Side-chain replacements in a minibinder against a DUF1492 protein

The target is a DUF1492 domain-containing protein, and the sequence used here may represent just one domain of it.

Target sequence: MQDDARELLNELKYIPKKIQLLKEDIETTRKSLIKSPTYSDTRVKGGTLYSQEDKFVSIIDTTDYNKQLISELLDRKGEILQILNKLDHLEYLILFTLYCNDLTNDEAMEKLDIRNRNKFFKLKKQATEHLQMIMEREC

Our starting point is a helical minibinder of 68 residues: MSEKKRRILKRLVKKYADSDEELDEILVEYVDAVDDDDSDDEEEIEEEARELMKDAYLEYLERQKAAL

Predicted complex (target, then binder):
């Protein structure tokens, strides 16, 4: 059964996407500060205004939290790759190119100079099965 | 470094390379650090380089964390 290995590889594939979204959120927040936050002279009677200082503190806290999430995702990526490092070299490269670099099967075949599609898919299956065995033994 | 070893290492770096220029630079740094022995055994050269390339990628991740 390959469910644990497939979930690990799927997690690896989506880490760069999660990181990119967090980086975009940090950059959007940063640009809002650089565009000279306006201390508007707002005269609202009977209303409660939150301070601009509270807005700046919230932005800083959100940025720090997003940076911490990115750091944790990078740590997790390293952990997953350390598990993959226990595979045979070609098995590692197949899974690395497919899931870490997010290449298609054809792109991975070209990069690794594997011209036989049947050989490639057999090796991919063997690599995933071997990863599953490694994960079961380390529990 | 022999021309044969240099050619083998360049080919291996291409297999680990990504479209990220910083990763490519780290991979080149690790290749340049390979000991200057005169081994002609292609399998030994690749085995040594495999471990260095894996270490280079882990260093790349650490640099990404430090840049946050």

The site on the target is mostly helical. It runs from Ile70 and Leu74, past Asp75 and Lys77, through a largely hydrophobic patch around His89, Tyr92, Leu93 and Phe96, to a charged edge at Glu110, Lys111 and Asp113. The binder meets it mainly with its first and third helices.

All structures and outcomes here are computed predictions, and real binding may differ. Each mutant is made from the best design so far, called the parent, and is compared with it. Replacements are always in the binder.

Mutant 1. What happens if we change methionine 53, in the third helix, to phenylalanine? Result: The replacement is predicted to boost binding. Met53 has no lasting contact, whereas Phe53 rests against the target's Leu93 and Phe96, so the ring probably covers hydrophobic surface that was going unused. Elsewhere, binder Lys15 trades its contact with target Leu112 for a hydrogen bond to the backbone of Glu110 and a salt bridge with Asp113. Binder Glu62 also no longer sits near the like charge of target Asp75. This mutant becomes the parent.

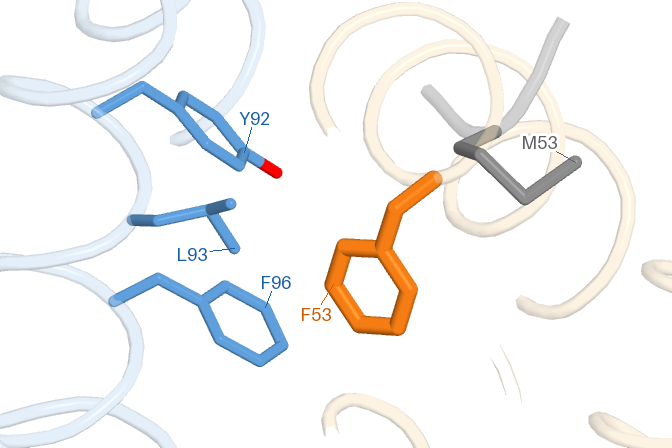
Methionine 53 to phenylalanine, with the old side chain in gray, the new one in orange and the target's Tyr92, Leu93 and Phe96 in blue. The close-ups each come from a single predicted structure, whose polar contacts are dashed; the text counts only contacts that most of the models share.

Mutant 2. What about arginine 50 to lysine, one helical turn away? Result: Binding is predicted to diminish. Arg50 lies across the target's His89, Leu90 and Leu93, while Lys50 misses Leu90, and binder Lys15 loses its hydrogen bond to target Glu110. Both side chains are positive, which suggests that arginine offers something beyond charge.

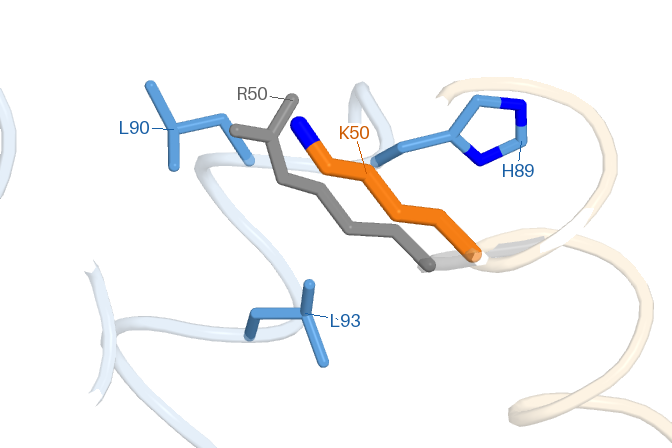
Arginine 50 to lysine, beside target His89, Leu90 and Leu93.

Mutant 3. How does the interface respond to glutamate 51 to isoleucine, next door? Result: Predicted binding is essentially unchanged, and the parent stays. Either side chain leans on the target's His89, so that contact does not seem to require a negative charge.

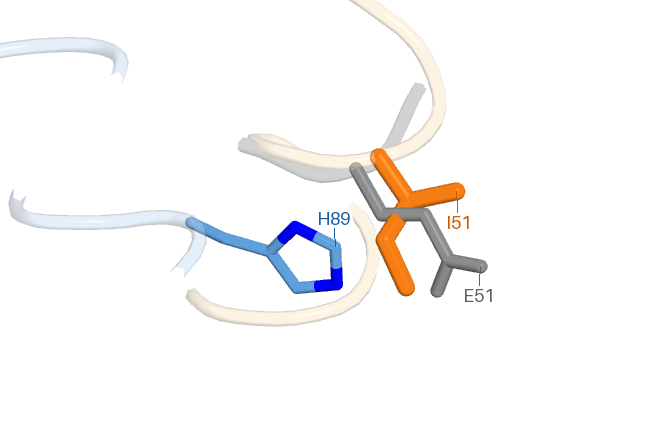
Glutamate 51 to isoleucine, with target His89.

Mutant 4. Farther along the third helix, what would you expect of leucine 61 to aspartate? Result: This is predicted to diminish binding sharply. Leu61 sits against the target's Lys77, but the mutant cannot be placed on the target with confidence. An acid beside a lysine may sound attractive, yet much of a lysine is hydrocarbon, and that may be the part leucine uses.

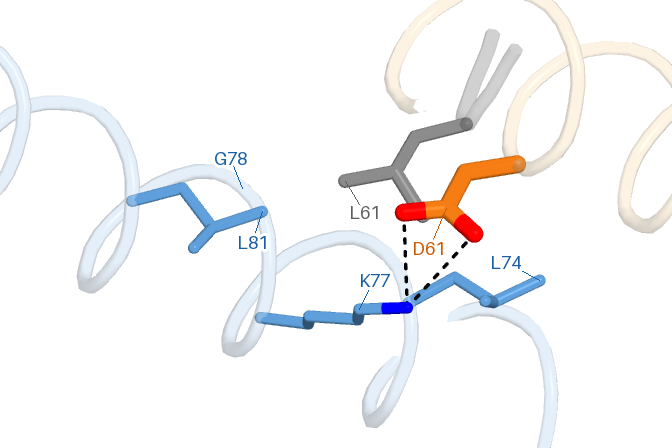
Leucine 61 to aspartate, among target Leu74, Lys77, Gly78 and Leu81.

Mutant 5. Suppose we combine leucine 12 to tryptophan, in the first helix, with aspartate 18 to tyrosine, in the following loop? Result: The pair is predicted to diminish binding greatly. Leu12 only grazes target Asp113, while Trp12 reaches target Leu93. Tyr18 touches the target's Asn101 and Lys111 but gives up the salt bridge that Asp18 makes with Lys111. Binder Lys15 also loses its hydrogen bond to target Glu110, and binder Arg50 leaves target Leu90. The rings may disturb more than they add, though we cannot separate their effects.

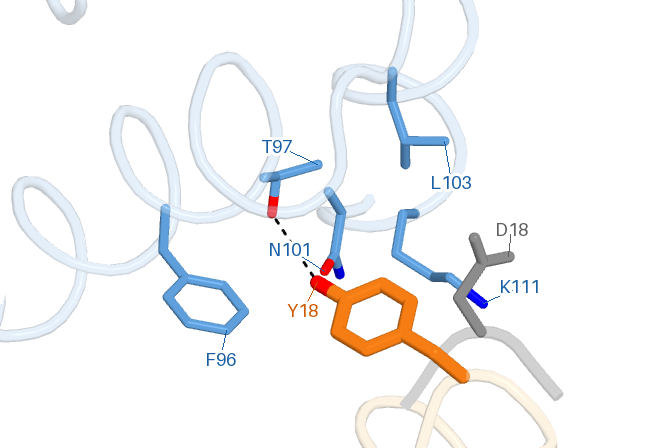
Aspartate 18 to tyrosine, with target residues including Asn101 and Lys111.

Mutant 6. In the same loop, what does serine 19 to glycine do? Result: A boost in binding is predicted, and Gly19 is carried forward. Neither residue keeps a contact with the target, so the contacts offer no explanation. Glycine allows backbone angles that other residues resist, which might suit this loop.

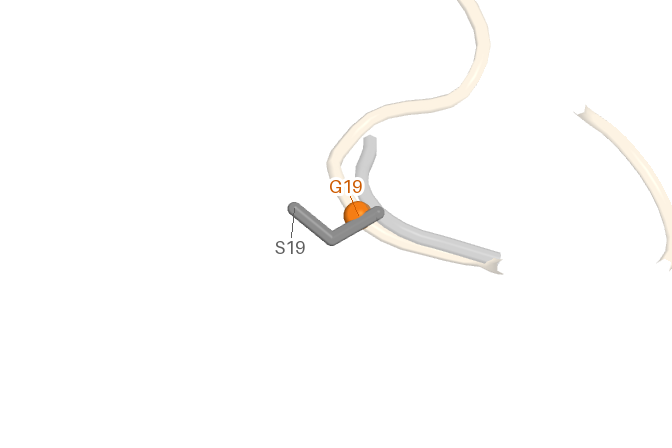
Serine 19 to glycine, with no target residue near enough to draw.

Mutant 7. What comes of aspartate 18 to asparagine together with glutamate 46 to histidine, in the third helix? Result: Together they are predicted to boost binding, and both enter the parent. Asn18 exchanges the salt bridge to target Lys111 for a hydrogen bond and adds contact with target Asn101. Glu46 has no stable partner, while His46 just brushes target Asp113. Removing negative charge near the target's acidic residues may help, but neither replacement is tested alone.

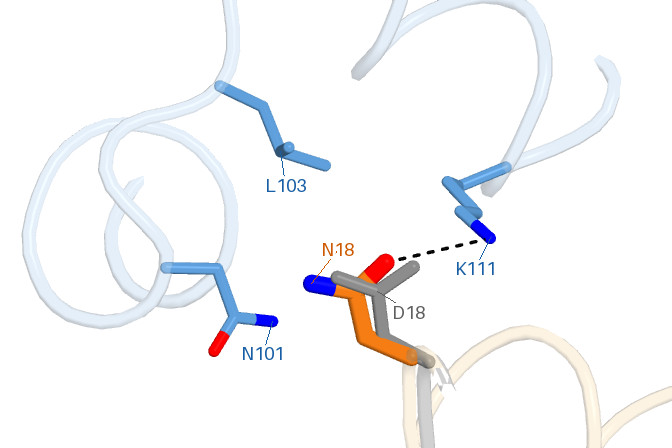
Aspartate 18 to asparagine, near target Asn101, Leu103 and Lys111.

Mutant 8. How does leucine 58 to asparagine, in the third helix, fare? Result: Predicted binding diminishes steeply. Leu58 only skims the target's Gln82 and Asn85, and Asn58 skims Gln82 alone. Hydrogen bonds to the target's backbone also vanish, from binder Lys54 to Leu87 and from binder Lys15 to Glu110. Leucine favors a helix more than asparagine does, so its job may be to hold other residues in position.

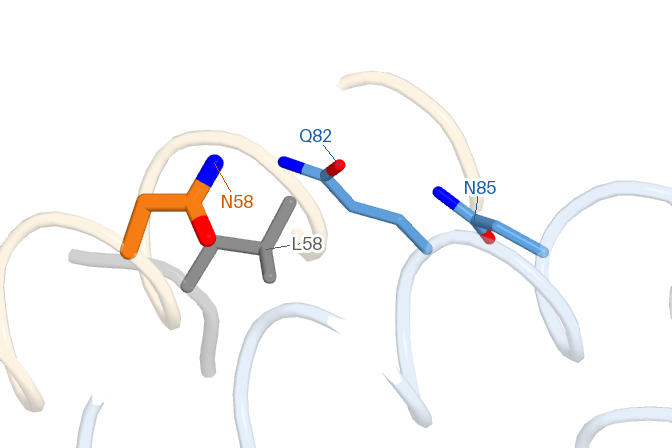
Leucine 58 to asparagine, opposite target Gln82 and Asn85.

Mutant 9. What does arginine 50 to lysine do in the present parent? Result: Here it is predicted to diminish binding greatly. Lys50 touches the target's His89, Leu90 and Leu93 just as Arg50 does, and the backbone of binder Tyr16 even gains a hydrogen bond to target Asn101. The contacts do not account for the loss, and they show that missing Leu90 cannot be the general reason lysine fares poorly.

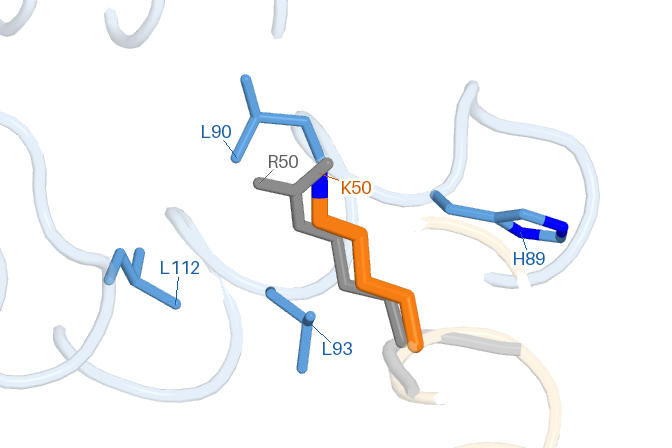
Arginine 50 to lysine, with target His89, Leu90, Leu93 and Leu112.

Mutant 10. And if we change glutamate 51 to threonine? Result: The replacement is predicted to diminish binding. Where Glu51 rests on target His89, Thr51 forms a hydrogen bond to it, but binder Lys54 loses its bond to the backbone of target Leu87. That may be a poor trade, and it is one that isoleucine at this position does not make.

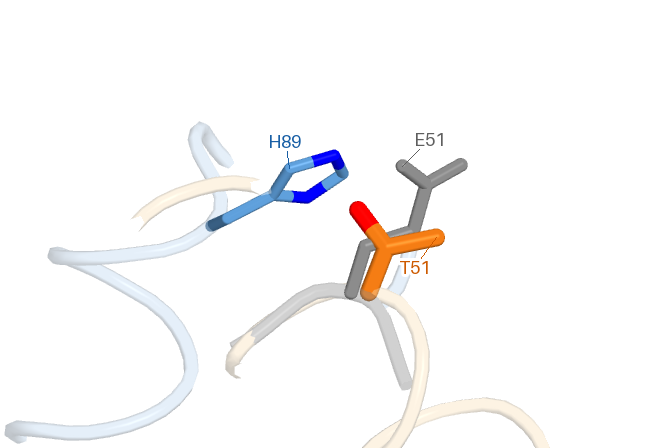
Glutamate 51 to threonine, next to target His89.

Mutant 11. What follows from lysine 15 to tyrosine, in the first helix, plus leucine 68 to glutamate, at the chain's end? Result: Binding is predicted to diminish severely. In the parent, Lys15 forms salt bridges with the target's Glu110 and Asp113, and Leu68 covers the target's Ile70 and Ser71. The mutant has no reliably predicted binding position. Opposite ends of the interface change at once, so either replacement, or both, could be responsible.

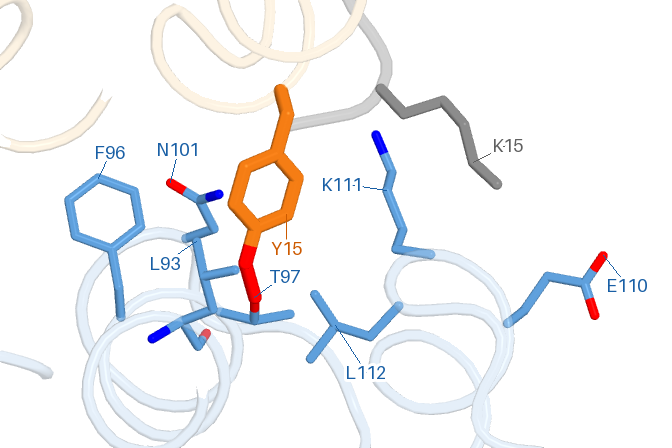
Lysine 15 to tyrosine, with target residues including Glu110, Lys111 and Leu112.

Mutant 12. What is the effect of valine 13 to isoleucine, in the first helix? Result: Binding is predicted to stay about level, so Val13 remains. Neither side chain engages the target steadily. A salt bridge appears between binder Arg11 and target Asp113, without evident benefit.

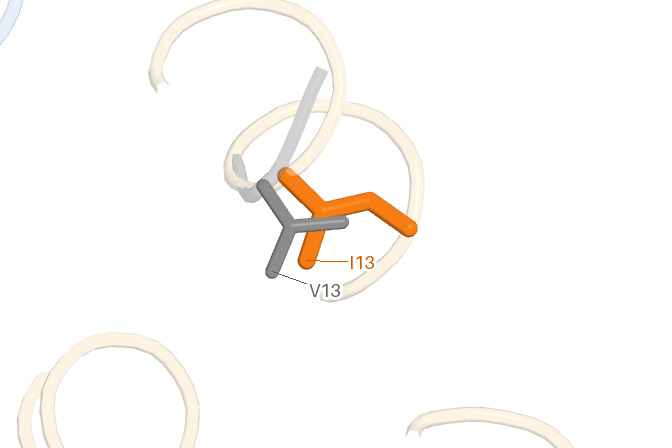
Valine 13 to isoleucine, with no target residue within drawing range.

Mutant 13. What if we pair glutamate 51 to lysine with phenylalanine 53 to arginine? Result: The combination is predicted to diminish binding strongly. Lys51 lets go of target His89, and of the target's Tyr92, Leu93 and Phe96, all touched by Phe53, Arg53 keeps only Tyr92. The binder shifts, and its Lys15 loses the salt bridge to target Asp113. A charge on the hydrophobic patch is a plausible cause, although Lys51 may contribute.

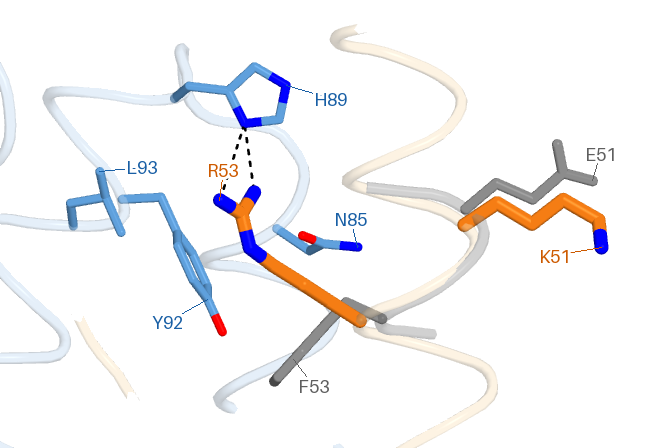
Phenylalanine 53 to arginine and glutamate 51 to lysine, with the old binder overlaid on the new pose, near target Asn85, His89, Tyr92 and Leu93.

Mutant 14. Where does leucine 58 to serine take us? Result: Predicted binding is greatly diminished. Like asparagine, serine keeps a faint contact with target Gln82 and loses the one with Asn85, while binder Lys15 and Lys54 again lose hydrogen bonds to the target's backbone. This supports the inference that a hydrophobic, helix-favoring residue here steadies the wider interface.

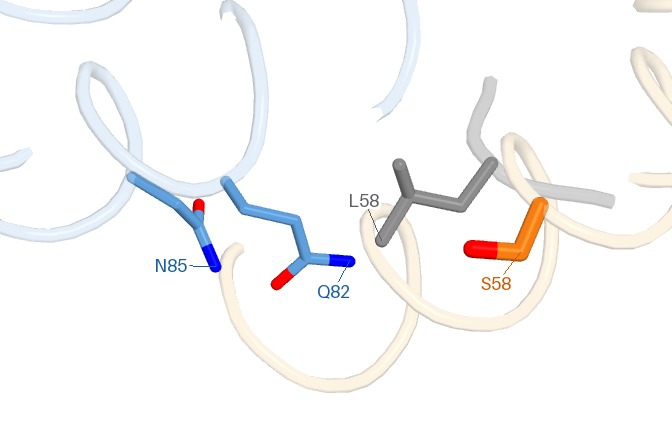
Leucine 58 to serine, with target Gln82 and Asn85.

Mutant 15. How about phenylalanine 53 to tryptophan? Result: This is predicted to diminish binding by a wide margin. Both rings meet the target's Tyr92, Leu93 and Phe96, but with Trp53, binder Lys15 loses its hydrogen bond to target Glu110 and its contact with Lys111. Perhaps the larger ring keeps the first helix from settling into place.

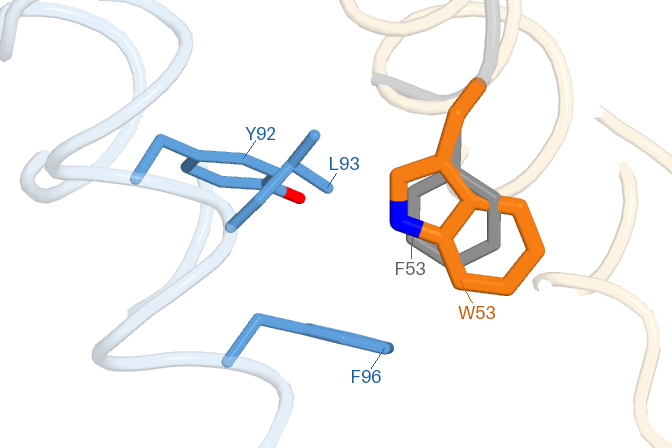
Phenylalanine 53 to tryptophan, against target Tyr92, Leu93 and Phe96.

Mutant 16. What do leucine 58 to methionine and leucine 61 to alanine do together? Result: They are predicted to diminish binding. The light touch of position 58 moves from the target's Gln82 and Asn85 to Gly78, and position 61 moves from target Lys77 to Leu74. As the binder shifts, its Tyr16 gains the target's Tyr92 and Phe96, but its Lys15 loses links to the charged edge. Both replacements are nonpolar, so shape probably matters, though their shares are unknown.

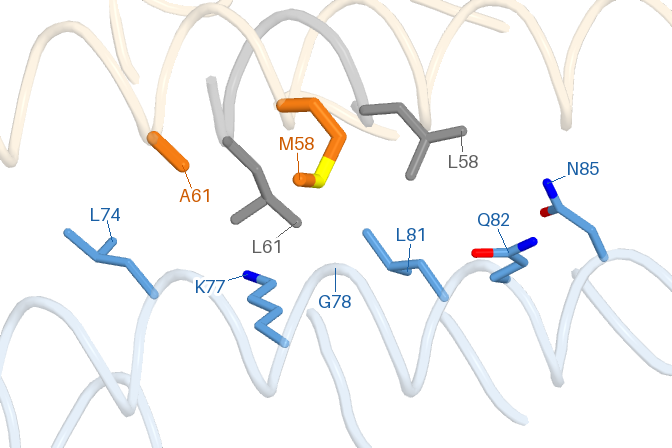
Leucine 61 to alanine and leucine 58 to methionine, with target residues including Leu74, Lys77, Gly78 and Gln82.

Mutant 17. What would you predict for arginine 50 to tryptophan? Result: Binding is expected to diminish sharply. Trp50 keeps arginine's contacts with the target's His89, Leu90 and Leu93, while binder Lys54 loses its hydrogen bond to target Leu87. Lysine offers charge and tryptophan a flat face, so this position may need arginine's combination of the two.

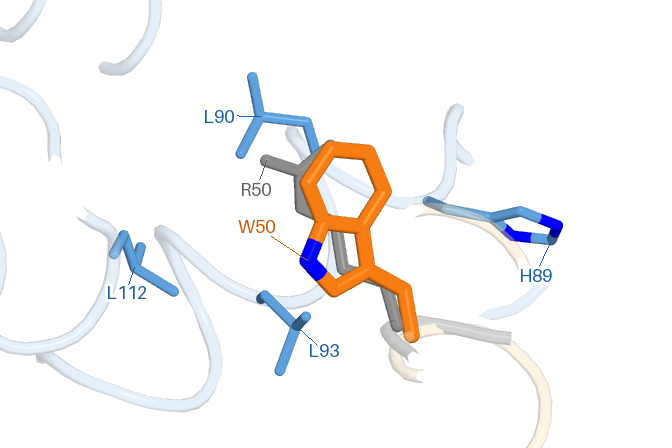
Arginine 50 to tryptophan, beside target His89, Leu90, Leu93 and Leu112.

Mutant 18. Back in the first helix, what does tyrosine 16 to phenylalanine bring? Result: It is predicted to diminish binding greatly. Tyr16 nestles against the target's Leu93 and Leu112, whereas Phe16 holds no consistent contact. Only a hydroxyl differs, and it may help orient the ring, although no hydrogen bond from it to the target is seen in the parent.

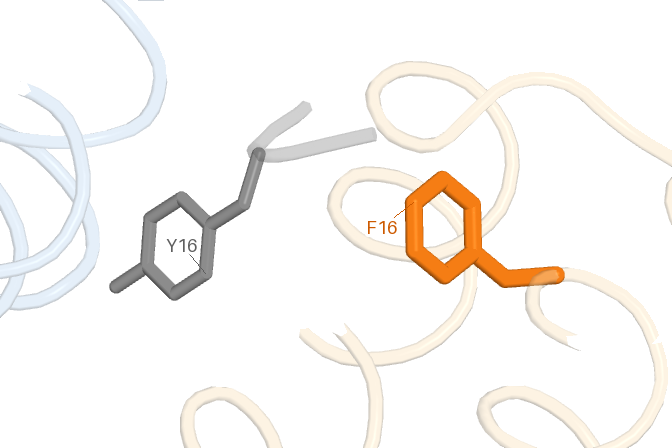
Tyrosine 16 to phenylalanine, with the old binder overlaid on the new pose and no target residue close enough to show.

Mutant 19. What happens with tyrosine 57 to valine, in the third helix? Result: Predicted binding diminishes steeply. Tyr57 forms a hydrogen bond to the target's Lys77 and lies against Lys77, Leu81 and Phe96. Val57 scarcely reaches the target's Leu81 and Tyr92, and the binder shifts, losing contacts made by its Lys15, Asn18 and Arg50. Valine is probably too short to span this surface, and it has no hydroxyl to offer.

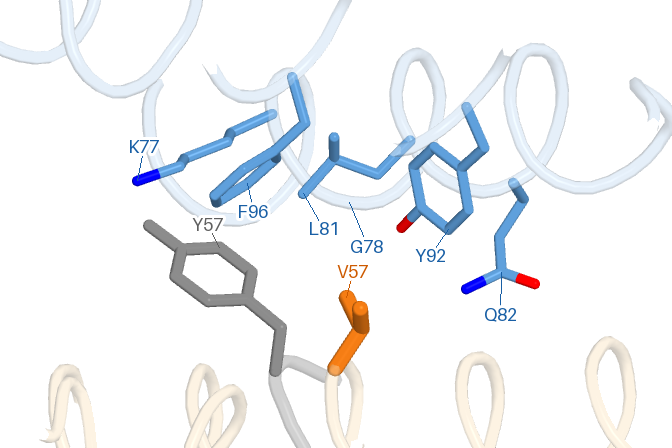
Tyrosine 57 to valine, with target residues including Lys77, Leu81, Tyr92 and Phe96.

The best design is mutant 7, which is predicted to bind far better than the start. It carries methionine 53 to phenylalanine, serine 19 to glycine, aspartate 18 to asparagine and glutamate 46 to histidine, and its interface is modelled with confidence.

Final sequence: MSEKKRRILKRLVKKYANGDEELDEILVEYVDAVDDDDSDDEEEIHEEARELFKDAYLEYLERQKAAL

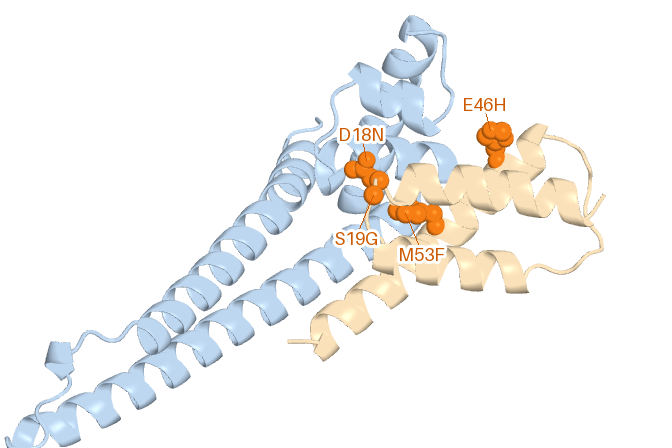
The whole final complex, with the target in pale blue, the binder in pale orange and the side chains that differ from the start as orange spheres.

So what does this target want from a binder? At the center, the predictions favor phenylalanine at binder position 53 over the target's Tyr92, Leu93 and Phe96, flanked by arginine at 50 and tyrosine at 57. They favor keeping leucine at 58 and 61, tyrosine at 16 and, probably, lysine at 15, whose hydrogen bond to target Glu110 disappears in many of the poorer mutants. Glycine is preferred at 19, and asparagine at 18 with histidine at 46 is favored as a pair. Binder Lys54 bonds to the target's backbone and binder Lys65 pairs with target Asp75, though neither is tested by replacement.

The predictions argue against a larger ring at 53, and probably a charge there, as well as small polar residues at 58, an acid at 61 and a short side chain at 57. They also discourage some swaps that look conservative, namely lysine for arginine at 50 and phenylalanine for tyrosine at 16.